Biochemist: Which surface of the target does this antibody Fv cover?

Structural biologist: It covers a patch of helices, strands and loops on a steroid Delta-isomerase from Actinomycetes, with both hydrophobic and charged side chains. Nothing here is measured; every structure and effect on binding is a model's prediction.

Biochemist: These are the sequences, numbered sequentially along each chain rather than by an antibody scheme.

Target: MPSRDEICAVVDSYVKLLGSHQIDELMELFHQGAVQHEPVGVRTNRGFDEIRAFFAESEDTPFTVSLLTPVTVVGKFAAMQMRVEREGLEDFASTDLFEFDDNCKILSITAVPDIKALIP

Starting design: VH: QVQLVQSGAEVKKPGASVKVSCKASGYLFFFHNIHWVRQAPGQGLEWIGYINILENETYYNQKFKNRVTMTRDTSTSTAYMELSRLRSEDTAVYYCARAPQTRTDKGHRMDIWGQGTTLTVSS VL: DIQMTQSPSSLSASVGDRVTITCKASQSLSWDGKNYLNWYQQKPGKAPKLLIYAASTLQSGVPSRFSGSGSGTDFTLTISPVQAEDFATYYCQQGYDRPLTFGAGTKLELK

Predicted starting complex, target first:
């Protein structure tokens, strides 16, 4: 079982690496069989190749990310909300749920992005 | 590389329907809108409508109300436009185009366009 | 619907000229400090290409010889200096309200 501190560190690294577009380092956070629901109900990326392709596709539109909420943790799960800033467009939020394995690798991400939500 | 690749030319008779595809690659399909725009021979550009890929919500030019349906398949990154009850004046090149999603429904701008699909409607 | 009136409908120019194309909207395109007017270039047999958005913002990869100005109802596209590859048809488009509407186009021809 990963500790709360280990989980928070991985989520913080995820936000940092995503916002700096360091895809190789970002992929190191994932279990090789991880599942990404991004957005939930719309697209599911399974395993390294599909998840890496998702991050590569995201580079077309420059963005930065930062936490809007603390990371909350129970067991092997974490949740947070992040602000996504896009050049020349309104910011939006994504609420992400993470599941971790016993080695603190990401087993799954479920993302709930909301373009229409107002963010302070 | 970011691109939109459309299905090939169509020849139809009046009263038929046509469904044009628009396959996206090189960008996150669900974070953009797809607009459809047509251009009759020797004429300017006419907006048909758009689909919000993320929300699966459609907005149509009232001129085409009840004749147009826009859909998408996120698993294949493909948008579709179906136009029914075709008339000779529907003869045009049909373009799909990408636009960013916005909160206010203002600022629609089409930054990447498909190559166009020629539709000929004749008896 | 917002009507977009372009002028002139066509013009001739030489390489090196300064060209100005105008676009008038039937109502203001200003909202919250922004002007929702875009410019496109279209060559024969090709899809339109976005040049300018928000009246004056140059699209990535578009040469700086293209510039846009104006506000409210009156907008201008300027090409200076005109290059050989700029002979095409130019369209304005309002992104303020549905249905989105385009000007009738301005054909720029080699003199």
């Amino acid at each position: 079982m990963p500790s709360r501190d280990e989980i928070c560190a991985v989520v913080d690294s995820y936000v940092k690496l995503l916002g700096s577009h360091q895809i190789d380092e970002l992929m190191e956070l994932f279990h090789q069989g991880a599942v990404q629901h991004e957005p939930v109900g719309v697209r599911t990326n399974r395993g390294f190749d599909e998840i890496r392709a998702f991050f590569a596709e995201s580079e077309d539109t420059p963005f930065t990310v930062s936490l809007l909420t603390p990371v909350t943790v129970v067991g092997k799960f974490a949740a947070m909300q992040m602000r996504v800033e896009r050049e020349g467009l309104e910011d939006f939020a994504s609420t992400d749920l993470f599941e971790f394995d016993d080695n603190c690798k990401i087993l799954s991400i479920t993302a709930v992005p909301d373009i229409k939500a107002l963010i302070p | 590389q970011v691109q939109l690749v459309q299905s090939g030319a169509e020849v139809k008779k009046p009263g038929a329907s046509v469904k044009v595809s628009c396959k996206a690659s090189g960008y996150l399909f669900f974070f953009h809108n797809i607009h459809w725009v047509r251009q009759a021979p020797g004429q300017g550009l006419e907006w048909i409508g758009y689909i919000n890929i993320l929300e699966n919500e459609t907005y149509y030019n009232q001129k085409f109300k009840n004749r147009v349906t826009m859909t998408r398949d996120t698993s294949t990154s493909t948008a579709y436009m179906e136009l029914s009850r075709l008339r000779s004046e529907d003869t045009a090149v049909y373009y799909c185009a990408r636009a960013p999603q916005t909160r206010t429904d203002k600022g629609h701008r089409m930054d990447i366009w498909g190559q166009g699909t020629t539709l000929t409607v004749s008896s | 619907d917002i009507q977009m009136t372009q002028s002139p409908s066509s013009l001739s120019a030489s390489v090196g000229d300064r060209v100005t194309i105008t676009c008038k909207a039937s109502q203001s395109l200003s909202w919250d400090g922004k002007n929702y007017l875009n410019w496109y270039q279209q060559k024969p047999g090709k899809a339109p290409k976005l040049l300018i958005y928000a009246a004056s913002t140059l699209q990535s990869g578009v040469p700086s010889r293209f510039s846009g100005s104006g506000s409210g109802t009156d907008f201008t596209l300027t090409i200076s200096p005109v290059q050989a590859e700029d002979f095409a048809t130019y369209y304005c488009q309002q992104g303020y309200d549905r249905p989105l509407t385009f000007g009738a186009g301005t054909k720029l021809e080699l003199k």

The first step takes heavy-chain Glu57 to Gln, in CDR-H2. How does it fare against the start, our incumbent?

Structural biologist: About equally, by prediction, so the incumbent stays. The glutamate forms a salt bridge with target Lys116, while glutamine finds no lasting partner. That bridge seems to contribute little.

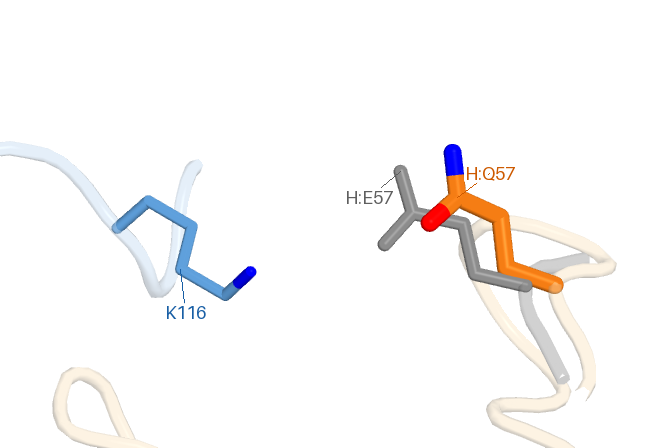
Heavy-chain Glu57 to Gln beside target Lys116, with the old side chain gray, the new one orange and the target blue. In every panel, a dashed line is a polar contact in that particular model; the description keeps to bonds found in a majority of the models.

Biochemist: Any binding benefit from pairing that substitution with heavy-chain Arg103 to Trp, in CDR-H3?

Structural biologist: None; the pair is a predicted liability. Gln57 alone is neutral, which points to the tryptophan. It keeps the backbone hydrogen bond to target Glu90 and still touches Lys116, but trades packing against Glu90 and Leu118 for Ile119. Arginine's positive charge probably suits that acidic neighbor better.

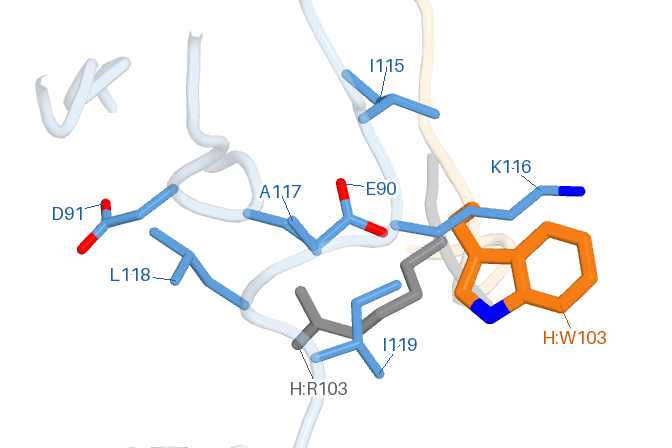
Heavy-chain Arg103 to Trp among target Glu90, Lys116, Leu118 and Ile119.

Biochemist: Which way does affinity move with heavy-chain Leu28 to Asn and Phe31 to Glu, both in CDR-H1?

Structural biologist: Nowhere, in the model. Asn28 gives up leucine's packing on target Phe54, Glu57 and Ser58 for hydrogen bonds to Arg43 and Glu57. Glu31 loses the ring's contact with target Pro113 and sits near the like-charged Glu38. Gains and losses may cancel.

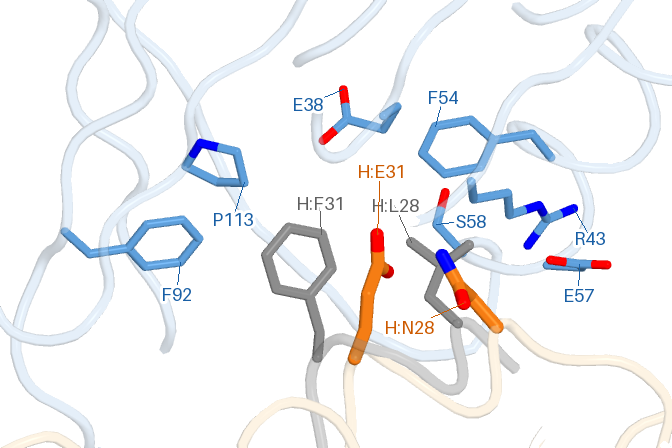
Heavy-chain Leu28 to Asn and Phe31 to Glu, with target Glu38, Arg43, Phe54, Glu57 and Pro113.

Biochemist: How does heavy-chain Tyr59 to Trp, in CDR-H2, compare with the incumbent?

Structural biologist: It is predicted to fare about equally. Tyrosine only grazes target Lys116, and the larger ring makes no steady contact. Elsewhere, heavy-chain Val2, Tyr27 and Arg98 let go of target Asp60 at no evident cost.

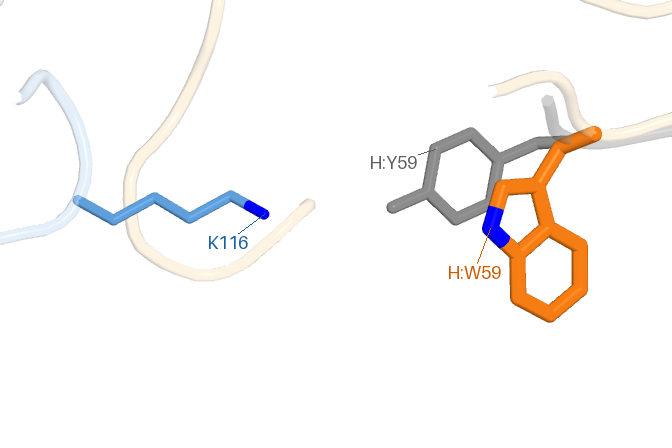
Heavy-chain Tyr59 to Trp near target Lys116.

Biochemist: Any benefit from heavy-chain Arg98 to Leu, at the base of CDR-H3?

Structural biologist: No predicted benefit, and no harm. Leucine cannot keep arginine's salt bridge to target Asp60, and the packing around that aspartate goes too. This charge pair also looks dispensable.

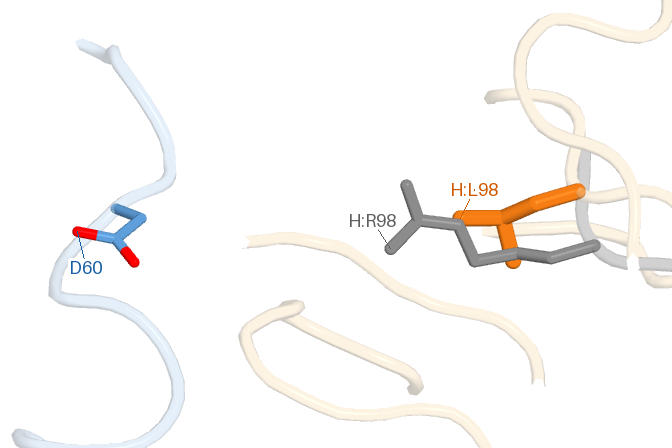
Heavy-chain Arg98 to Leu beside target Asp60.

Biochemist: Where does affinity go with heavy-chain Gln101 to Tyr, in CDR-H3?

Structural biologist: Downward, by prediction. Glutamine's backbone hydrogen bond to target Arg86 gives way to ring packing on Ile115. Heavy-chain Arg103 gains polar contacts, including a salt bridge to target Glu90, so the contacts don't readily explain the drop.

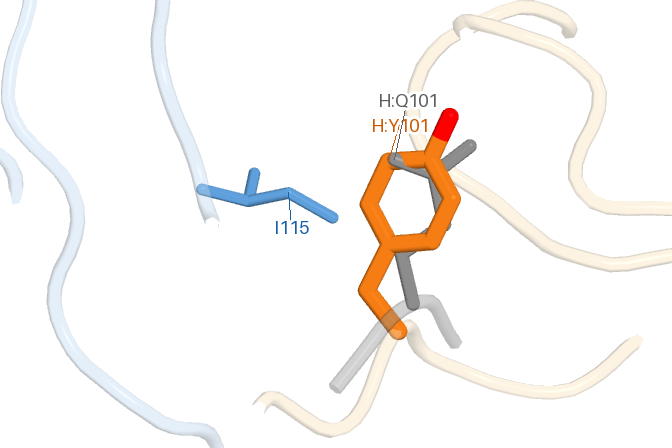
Heavy-chain Gln101 to Tyr beside target Ile115.

Biochemist: How does heavy-chain Tyr27 to His, in CDR-H1, fare together with Gln101 to Trp?

Structural biologist: About equally, as modelled. Tyr27 rests on target Asp60, whereas histidine touches Ala53 and hydrogen bonds to Arg43 and, through its backbone, Glu57. Trp101 keeps the bond to target Arg86 and adds packing on Pro113 and Ile115. However, heavy-chain Phe30 leaves target Glu38 and Phe54, perhaps offsetting those gains.

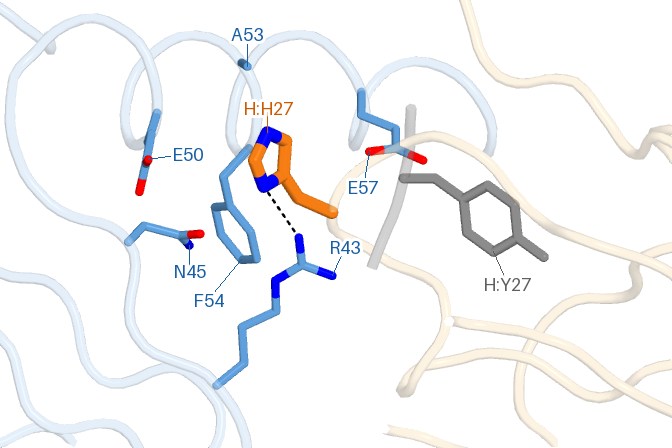
Heavy-chain Tyr27 to His near target Arg43, Ala53 and Glu57, with the old binder laid onto the new pose.

Biochemist: Is anything gained from heavy-chain Glu55 to Thr, in CDR-H2?

Structural biologist: Neither gain nor harm is predicted. The shorter threonine loses glutamate's contact with target Lys116, and the pose shifts. Heavy-chain Glu57 loses its salt bridge while Arg103 gains one with target Glu90, possibly an even exchange.

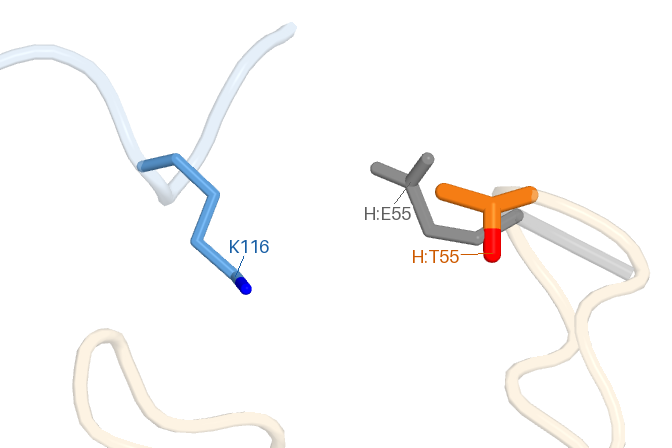
Heavy-chain Glu55 to Thr near target Lys116.

Biochemist: Which direction does affinity take with heavy-chain Arg103 to Leu?

Structural biologist: Steeply downward, the model predicts. Arginine lies against target Glu90, Lys116 and Leu118, but the leucine variant cannot be placed reliably, so its contacts are unknown. Taken with the tryptophan result, this suggests hydrophobic bulk cannot replace a long, positive side chain here.

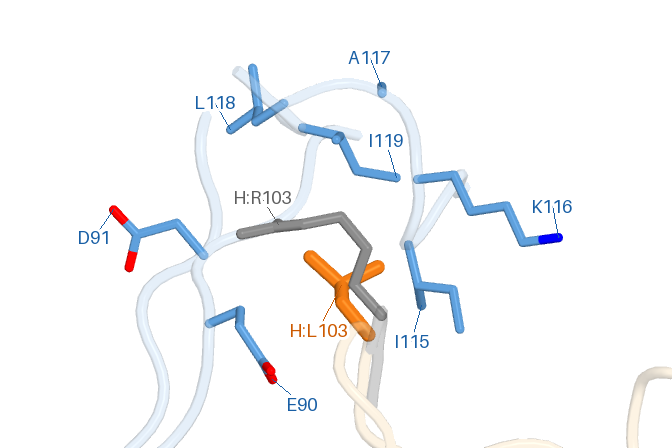
Heavy-chain Arg103 to Leu, with target Glu90, Lys116 and Leu118.

Biochemist: How does heavy-chain Arg98 to Asn fare?

Structural biologist: About level with the incumbent, by prediction. Asparagine loses the bridge to target Asp60, though the backbone of heavy-chain Gln1 picks up a hydrogen bond there. Position 98 thus tolerates both a polar and a nonpolar replacement.

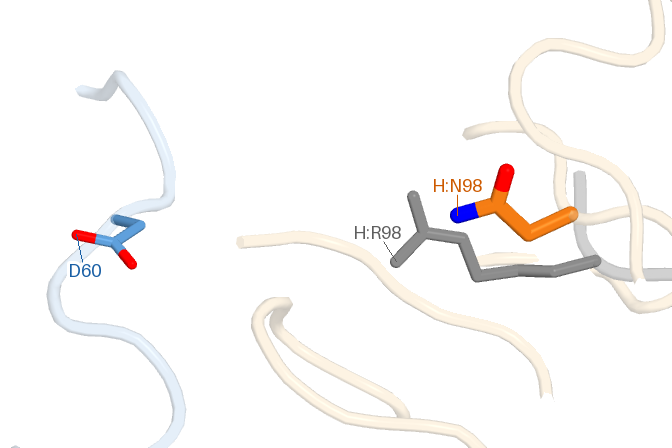
Heavy-chain Arg98 to Asn beside target Asp60.

Biochemist: Any benefit from heavy-chain Phe30 to Lys, in CDR-H1?

Structural biologist: None; it is a severe predicted liability. The phenyl ring nestles against target Glu38, Pro39, Arg43 and Phe54, and with lysine no trustworthy pose emerges. I infer that this spot needs a broad nonpolar surface, which a flexible, charged chain cannot supply.

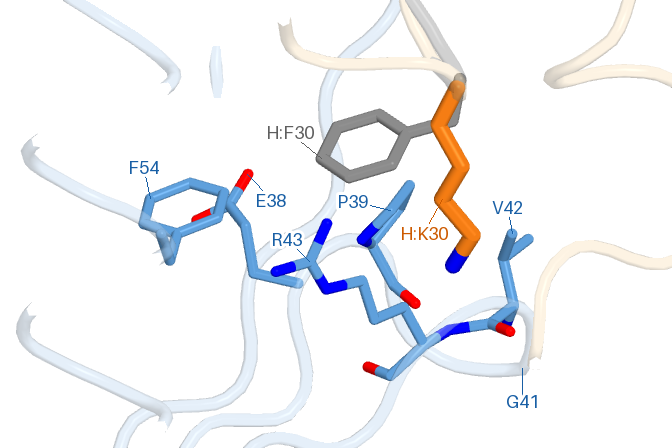
Heavy-chain Phe30 to Lys, laid onto the earlier design's pose, with target Glu38, Pro39, Arg43 and Phe54.

Biochemist: Which way does affinity move with heavy-chain Gln101 to Phe?

Structural biologist: Downward, in the model. Like tyrosine, phenylalanine leans on target Ile115 and loses the backbone bond to Arg86. Tyrosine's hydroxyl is therefore unlikely to be the problem. Size alone is a doubtful explanation too, since tryptophan is tolerated alongside heavy-chain His27.

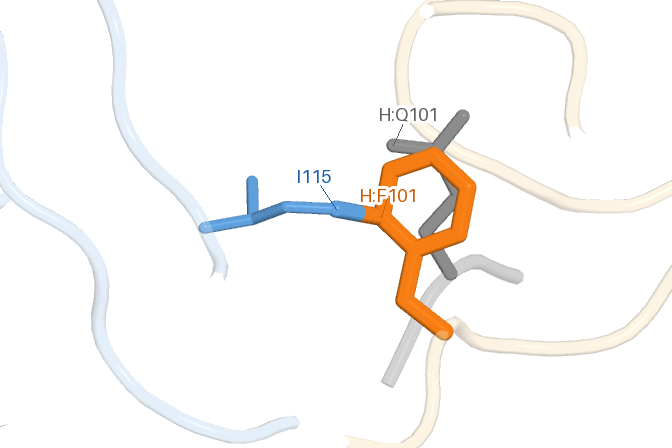
Heavy-chain Gln101 to Phe beside target Ile115.

Biochemist: How does heavy-chain Leu28 to Trp fare?

Structural biologist: Better, by prediction, and it replaces the start as the incumbent. Tryptophan keeps leucine's contacts with target Phe54, Glu57 and Ser58, reaches Phe63, and hydrogen bonds to the backbone of Phe54. The indole probably suits this site by offering both a wide aromatic face and an NH donor. The pose also shifts, letting the backbones of heavy-chain Gly26 and Tyr27 bond to target Thr61 and Glu57.

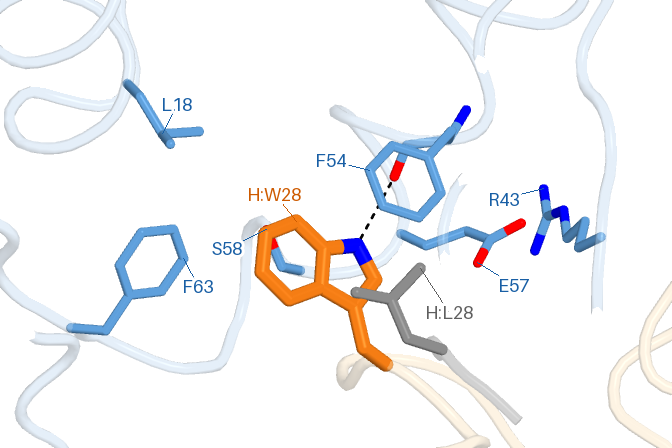
Heavy-chain Leu28 to Trp among target Phe54, Glu57, Ser58 and Phe63.

Biochemist: On that background, any benefit from heavy-chain Tyr27 to Leu with Phe31 to Gln?

Structural biologist: None; predicted binding weakens, and neither is kept. Leu27 meets target Phe54 and Phe63, and its backbone bond moves from Glu57 to Ser58. Gln31 still touches target Phe92 but loses Pro113 and Ile115. Either substitution could be responsible.

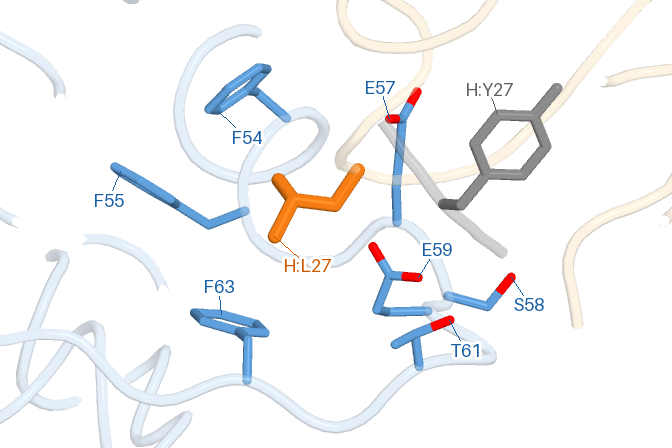
Heavy-chain Tyr27 to Leu, with target Phe54, Glu57, Ser58 and Phe63.

Biochemist: Where does affinity go with heavy-chain Gln101 to Ile plus light-chain Ser30 to Ile, in CDR-L1?

Structural biologist: Upward, as computed, and both join the incumbent. Gln101 by now only brushes target Ile115, whereas isoleucine packs against it, one branched hydrocarbon on another. Light-chain position 30 has no steady target contact before or after. That makes the heavy-chain substitution the likelier contributor, although this step doesn't isolate it.

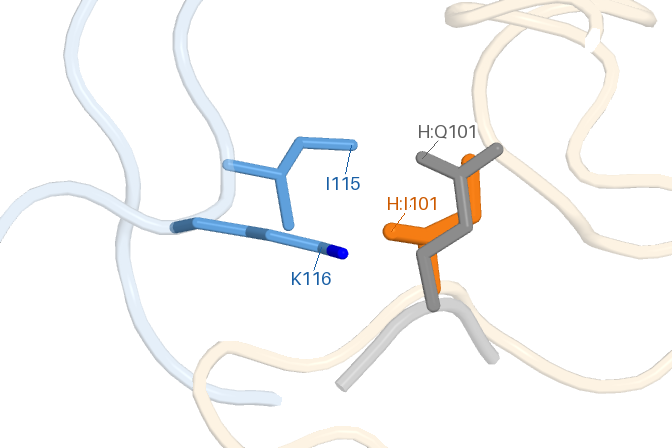
Heavy-chain Gln101 to Ile beside target Ile115 and Lys116.

Biochemist: How does heavy-chain Phe31 to Leu fare against that incumbent?

Structural biologist: Better in the prediction, so it is carried forward. Leucine keeps the contact with target Phe92 and gives up Pro113 and Ile115. Meanwhile heavy-chain Phe30 reaches target Pro113, and heavy-chain Trp28 reaches target Leu18. The smaller side chain may let its neighbors settle more closely.

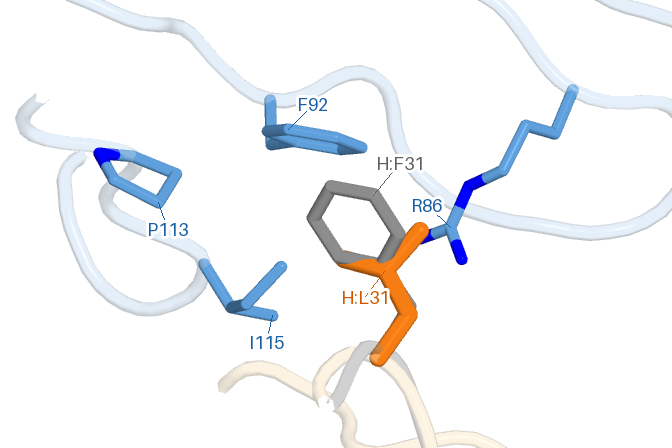
Heavy-chain Phe31 to Leu among target Arg86, Phe92, Pro113 and Ile115.

Biochemist: Which design comes out best overall?

Structural biologist: The one combining heavy-chain Leu28 to Trp, Phe31 to Leu and Gln101 to Ile with light-chain Ser30 to Ile. It is predicted to bind far better than the start, with a confidently modelled interface.

Its sequence is: VH: QVQLVQSGAEVKKPGASVKVSCKASGYWFFLHNIHWVRQAPGQGLEWIGYINILENETYYNQKFKNRVTMTRDTSTSTAYMELSRLRSEDTAVYYCARAPITRTDKGHRMDIWGQGTTLTVSS VL: DIQMTQSPSSLSASVGDRVTITCKASQSLIWDGKNYLNWYQQKPGKAPKLLIYAASTLQSGVPSRFSGSGSGTDFTLTISPVQAEDFATYYCQQGYDRPLTFGAGTKLELK

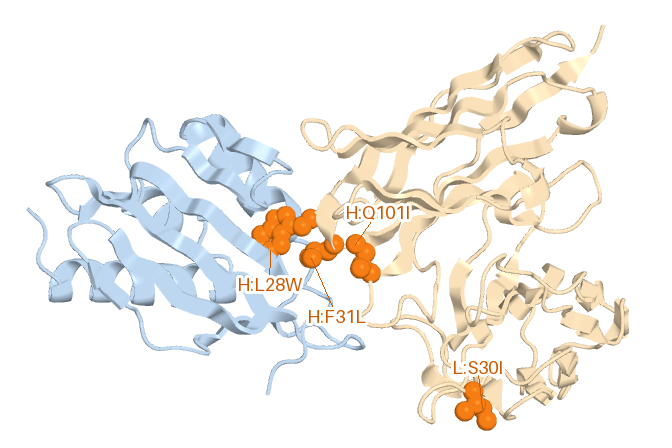
The whole final complex, with the target pale blue, the binder pale orange and side chains that differ from the start as orange spheres.

Biochemist: So what does this target want from a binder?

Structural biologist: The predictions favor an interface carried by heavy-chain CDR-H1 and CDR-H3. In CDR-H1, that means tryptophan at 28 against target Leu18, Phe54 and Phe63, phenylalanine at 30 against target Pro39, Phe54 and Pro113, and the smaller leucine at 31 against target Phe92. In CDR-H3, they favor arginine at 103 pairing with target Glu90, and probably isoleucine at 101 against target Ile115. The salt bridges from heavy-chain 57 and 98 appear optional. The predictions argue against phenylalanine or tyrosine at heavy-chain 101, at least in the starting background, against tryptophan at 103, and most strongly against lysine at 30 or leucine at 103.